The target was the polyhydroxyalkanoate synthesis regulator from Desulfocapsaceae.

Target sequence: MFETIKKVAFTGMGLAALTREKAEELSKDLIAKGKLTEQEGEKFVQELIVRAEESKVALKEQTEKIVSSALSKMDLAKAADLQQLKEEIEKLRREIDVLKEHIPPS

Starting minibinder sequence: SSRSDRIAFLSLMFVFKSIKNEKYDLASKVLIPVEKLLDTGDEEEVISSIFKILDDYDDEDFKEPVEKFRKELENV

Structure prediction before any mutation:
């Protein structure tokens, strides 16, 4: 039951877009319906939050990979466009490094 | 092609803008057709997919960036 409920929640929403407020709302609803105990609800919220942060990192890493591929494949005639992509990818790489330092190892 | 490069550039800049504004679902959805464009070069299918994503998106906070991007893609 608890594992099935987590699978449905992950399937039914964009995990990177999940807020703490939404996770708590879902947990309270499931507790009220008798599908989770209060203790299971607390664990559920924490797991969703950690997974949401991991999903944001994964999205940024996927974006970095796609931009790197684009830079190797595209014939960008305008130096300004190339410079803009390079600046954005460097910002994203720094964000990824910082976020990975703050995500607890499992 | 120059047109494919333009589509990819505009779309990736929109993905960056979406991530910066914490519109992660939108960013992840737009990345899919962009990756397909880089792999296959199917410009019209990719543009159509992106327009559908933008048409289904309903967020007042981000309406102006979405409409600007739509107009940029219409002119490629």
């Amino acid at each position: 039951m608890f594992e099935t409920i987590k699978k449905v929640a992950f399937t039914g929403m964009g995990l990177a877009a999940l807020t703490r407020e939404k996770a708590e709302e879902l947990s309270k609803d499931l507790i009220a319906k008798g599908k989770l105990t209060e203790q299971e609800g607390e664990k559920f919220v924490q797991e969703l939050i950690v997974r949401a942060e991991e999903s944001k990192v994964a999205l940024k890493e996927q974006t970095e990979k796609i931009v790197s591929s684009a830079l190797s494949k595209m014939d960008l005639a305008k130096a300004a466009d190339l410079q803009q992509l390079k600046e954005e990818i460097e910002k994203l790489r720094r964000e990824i490094d910082v976020l990975k330092e703050h995500i607890p190892p499992s | 092609s120059s047109r494919s490069d333009r589509i990819a550039f505009l779309s990736l800049m929109f993905v960056f803008k979406s991530i910066k504004n914490e519109k992660y679902d939108l960013a992840s959805k737009v990345l899919i057709p962009v990756e397909k464009l880089l792999d296959t070069g199917d410009e019209e299918e990719v543009i159509s997919s992106i327009f559908k994503i933008l048409d289904d998106y309903d967020d007042e906070d981000f309406k102006e960036p979405v409409e600007k991007f739509r107009k940029e893609l219409e002119n490629v």

Every structure and binding outcome here was computed, not measured.

## Variant 1: F9L

F9, on the binder's first helix, packed against target D81, Q84 and L85. With F9L, predicted binding was reduced, and the variant could not be placed reliably on the target. Leucine is hydrophobic but smaller, and may have covered this patch less well than the ring. The starting design remained the current lead.

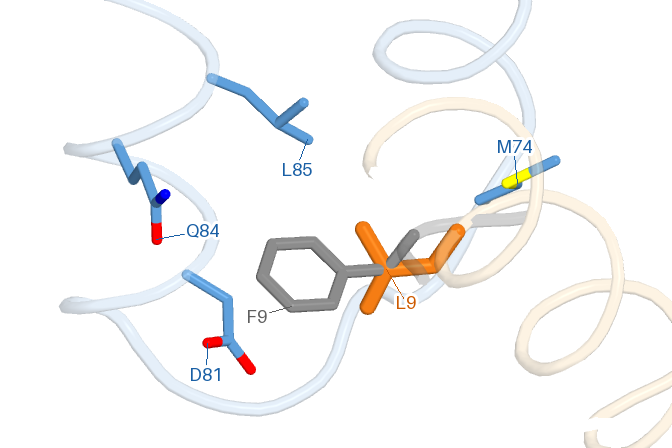
F9L near target M74, D81, Q84 and L85, with the old side chain gray, the new one orange and target residues blue. In every panel, a dashed line is a polar contact in that particular model; some don't hold up in repeat predictions, and the text doesn't count them.

## Variant 2: R6P

R6, early in the first helix, had no consistent contact with the target. R6P left predicted binding essentially unchanged and was not kept. Proline made no lasting contact either. It usually disrupts helices, but was perhaps tolerated this near the helix's start.

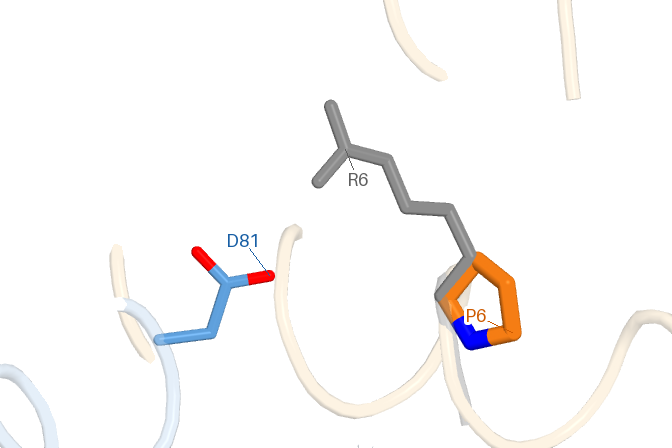
R6P beside target D81.

## Variant 3: L38K

On the binder's second helix, L38 lay against target A70 and M74. The modelled interface deteriorated with L38K, which was dropped. No dependable pose emerged, plausibly because these nonpolar neighbours could not compensate a charge.

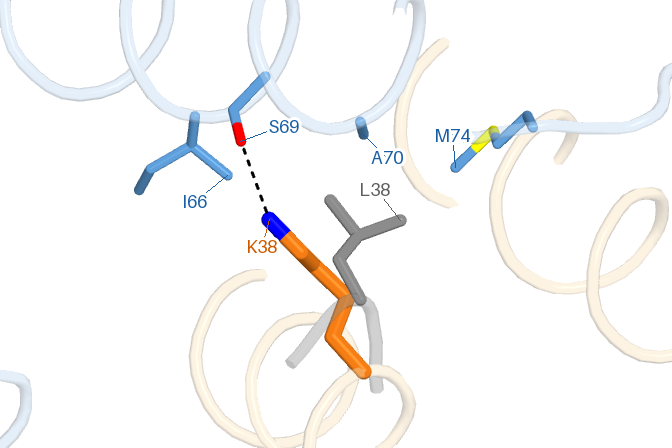
L38K with target I66, S69, A70 and M74.

## Variant 4: F9M + I19V + Y24K

Besides F9, this variant replaced I19, which touched target L59 and T63, and Y24, which touched target A16, A17, K56 and L59. Predicted binding was reduced, the pose was uncertain, and the current lead stood. Losing two rings, shortening residue 19 or bringing lysine near target K56 could each have contributed.

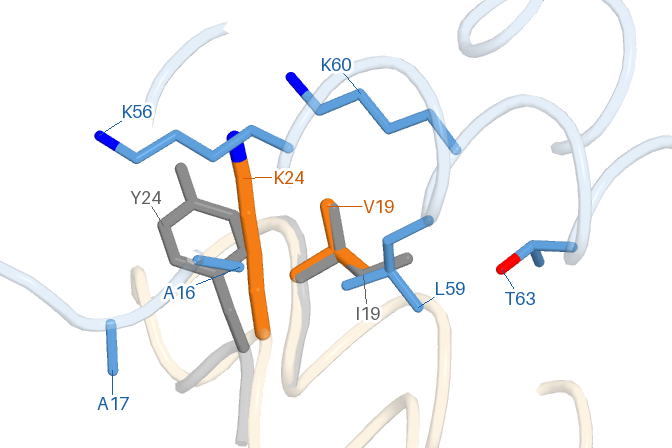
Y24K and I19V overlaid on the earlier pose, with target A16, A17, K56, L59, K60 and T63.

## Variant 5: F9S

F9S again removed the ring that met target D81, Q84 and L85. The modelled interface deteriorated, so phenylalanine stayed. Like leucine, serine gave no reliable pose, suggesting that the site needed a broad hydrophobic side chain.

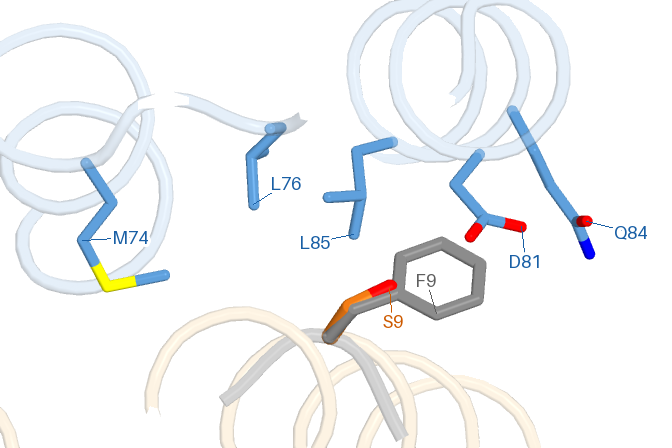
F9S among target M74, L76, D81, Q84 and L85.

## Variant 6: K20R

Binder K20 sat close to target K91, another positive charge. K20R improved predicted binding and became the current lead. Arginine formed salt bridges with target E88 and E95. The charge was the same as before, so the gain probably came from the longer reach and multiple hydrogen-bond donors of the guanidinium group.

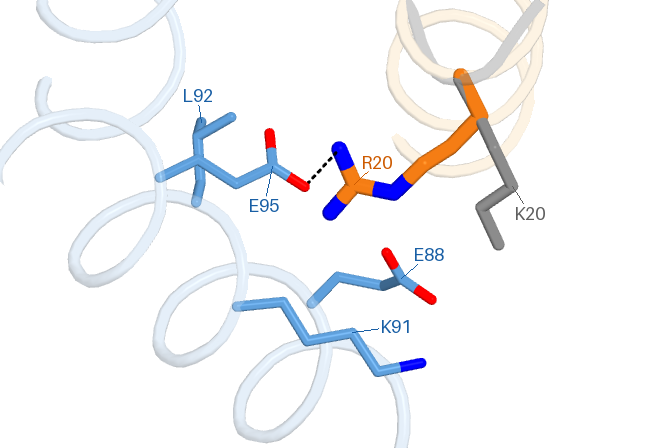
K20R with target E88, K91, L92 and E95.

## Variant 7: L31F

L31, on the second helix, rested on target Q62, T63 and I66. Predicted binding was sharply reduced by L31F, and leucine was retained. The variant had no trustworthy pose; a rigid ring may have been too bulky where the two helices met.

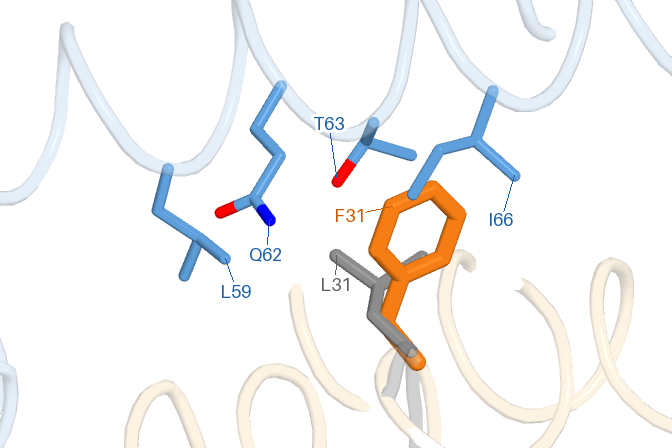
L31F overlaid on the earlier pose, with target L59, Q62, T63 and I66.

## Variant 8: F16G

F16, on the first helix, contacted target T63, V67 and E88. With F16G the modelled interface deteriorated, and the mutation was discarded. Glycine held no steady contact, and binder M13 also lost touch with target E88. Removing the ring probably left a gap, and glycine may have loosened the helix too.

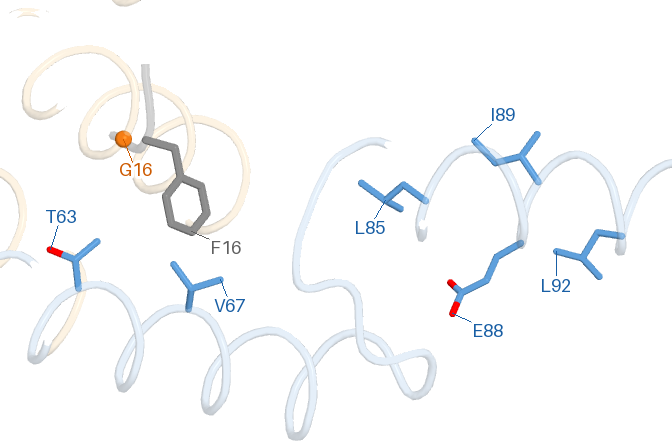
F16G with target T63, V67, L85, E88, I89 and L92.

## Variant 9: L12M + V15F + D25E

Binder L12 packed against target V67, while V15 only grazed target T63, and D25 grazed target G14 and A17. Together the mutations greatly reduced predicted binding, and none was kept. Crowding by F15 was one possible cause, but with three changes and no reliable pose, the source remained unknown.

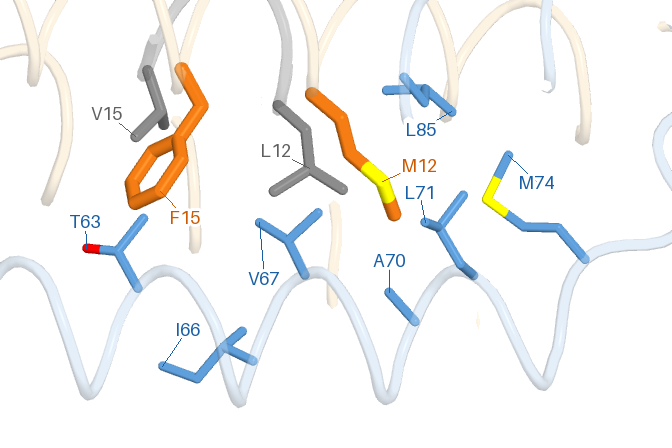
L12M and V15F with target T63, I66, V67, A70, L71, M74 and L85.

## Variant 10: R20Q

In the current lead, R20 paired with target E88 and E95. R20Q reduced predicted binding and was set aside. Glutamine made a hydrogen bond to E88, and binder F9 lost contact with target Q84. A neutral amide apparently could not replace the salt bridges.

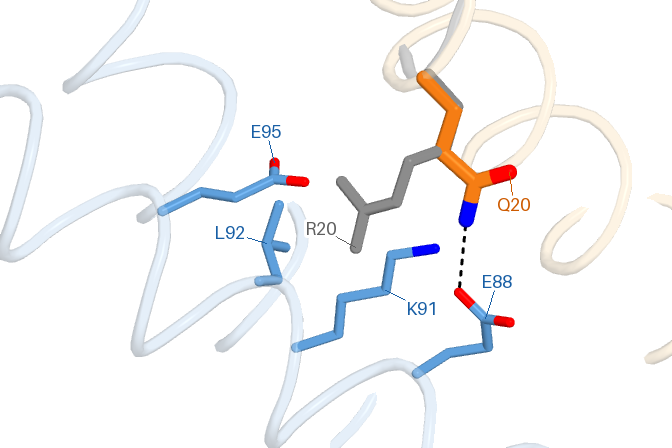
R20Q with target E88, K91, L92 and E95.

## Variant 11: R20Y

R20Y exchanged the same arginine, the partner of target E88 and E95, for an aromatic residue. The modelled interface deteriorated, so arginine stayed. Tyrosine hydrogen-bonded to target E88 and packed against E88 and K91, while binder F16 reached target L92. This added packing seemed to be worth less than the lost charge pairing.

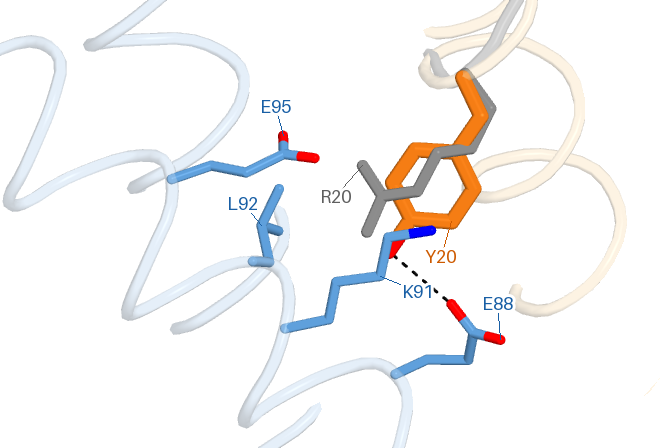
R20Y with target E88, K91, L92 and E95.

## Variant 12: D25N

D25, on the second helix, only brushed target G14 and A17. Predicted binding was about the same with D25N, which was not adopted. Asparagine brushed the same residues, although binder L31 lost contact with target Q62. Charge at this marginal position appeared to matter little.

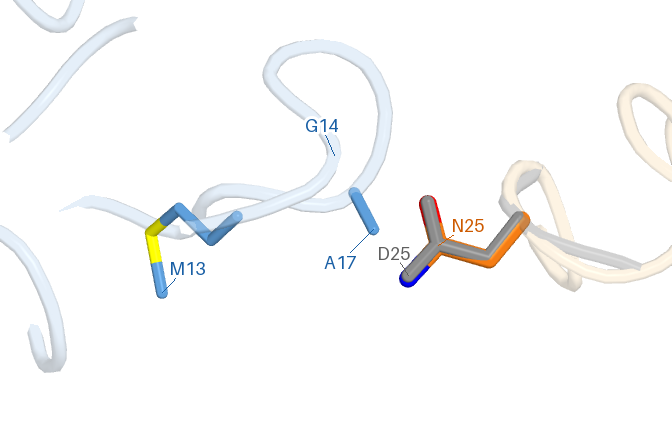
D25N near target M13, G14 and A17.

## Variant 13: L12F

L12, on the first helix, had target V67 as its packing partner. The modelled interface improved with L12F, making this variant the current lead. The ring spanned target I66, V67 and A70, probably filling hydrophobic space that leucine had left open. Nearby contacts shifted: binder F16 gained target L92 and binder S28 gained target L59, while binder I19 lost L59 and binder Y24 lost target A17.

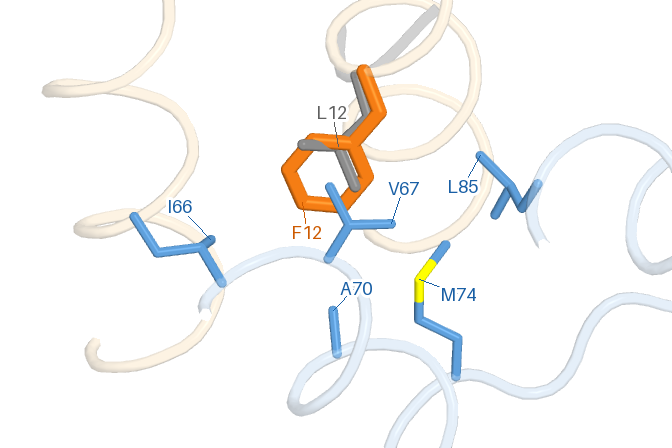
L12F with target I66, V67, A70, M74 and L85.

## Variant 14: D5G + R6Y + I19L

In the current lead, D5 touched target M74 and hydrogen-bonded to the backbone of target D75. R6 now formed a salt bridge with target D81, and I19 met target K60 and T63. Predicted binding was greatly improved, and all three mutations were carried forward.

L19 contacted target L59, K60, T63 and L92, whereas G5 and Y6 made only glancing contacts. Binder S2 gained a backbone hydrogen bond to target D75, and binder F12 reached target M74. Leucine's shape may have fitted better, and glycine may have let the helix's start settle closer, but no mutation was tested alone.

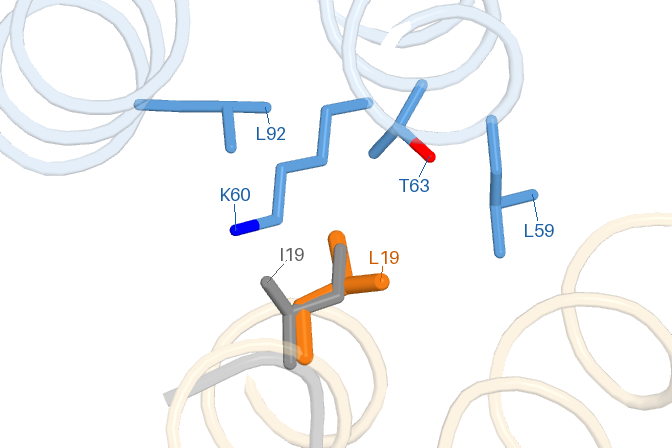
I19L with target L59, K60, T63 and L92.

## Variant 15: F16L + D25N + L38V

Binder F16 now packed against target V67, E88 and L92, D25 skimmed target A17, and L38 touched target A70. The combination reduced predicted binding, leaving the current lead in place.

L16 packed only against target I89. N25 settled on A17, and V38 met target A70, K73 and M74. Binder F12 traded target M74 for L85, binder F9 lost L85, and the S2 hydrogen bond disappeared. Given F16G and the neutral D25N, losing the ring was a plausible cause, though L38V could not be excluded.

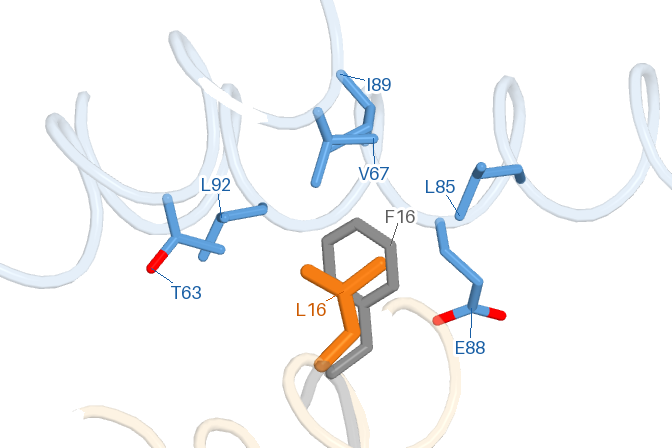
F16L with target T63, V67, L85, E88, I89 and L92.

## Variant 16: S1M + F9L + Y24I

S1, at the binder's tip, scarcely touched target D75. F9 covered target L76, D81, Q84 and L85, and Y24 lay against target A16, A17, K56 and L59. The modelled interface deteriorated severely, and the variant was rejected. Its pose was unreliable. F9L had been unfavorable alone, and losing the tyrosine may have added to the cost.

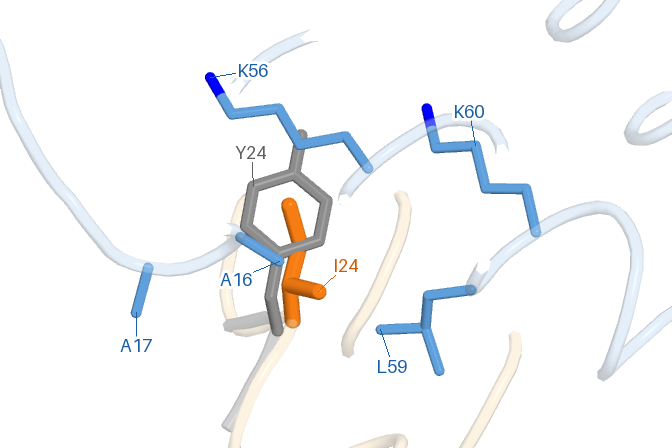
Y24I overlaid on the earlier pose, with target A16, A17, K56, L59 and K60.

## What the predictions favor

Variant 14 was the best overall, carrying D5G + R6Y + L12F + I19L + K20R. Its interface was confidently modelled, and predicted binding was greatly improved over the start.

Final sequence: SSRSGYIAFLSFMFVFKSLRNEKYDLASKVLIPVEKLLDTGDEEEVISSIFKILDDYDDEDFKEPVEKFRKELENV

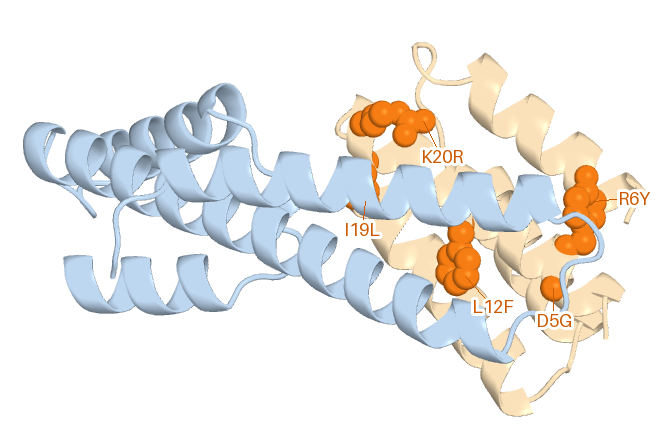
The final complex, with the target pale blue, the binder pale orange and side chains that differ from the start as orange spheres.

The predictions favored large hydrophobic side chains along the binder's first helix: F9 against target L76, D81, Q84 and L85; F12 against target I66, V67, A70 and M74; and F16 against target V67, E88 and L92. Binder A8 and M13 added packing but were never varied. L19 met target L59, K60, T63 and L92, though its benefit was seen only alongside G5 and Y6. At position 20, arginine outperformed lysine, glutamine and tyrosine, and its salt bridge with target E88 persisted despite nearby K91.

On the second helix, the models favored leucine at 31, against target T63 and I66, and at 38, against target A70. Y24 covered target A16, A17, K56 and L59 and was replaced only in unfavorable combinations. Binder D39 supplied an untested salt bridge with target K73.

The changes to avoid, by these predictions, were smaller side chains at binder positions 9 and 16, a neutral residue at 20, a bulky ring at 31 and a positive charge at 38.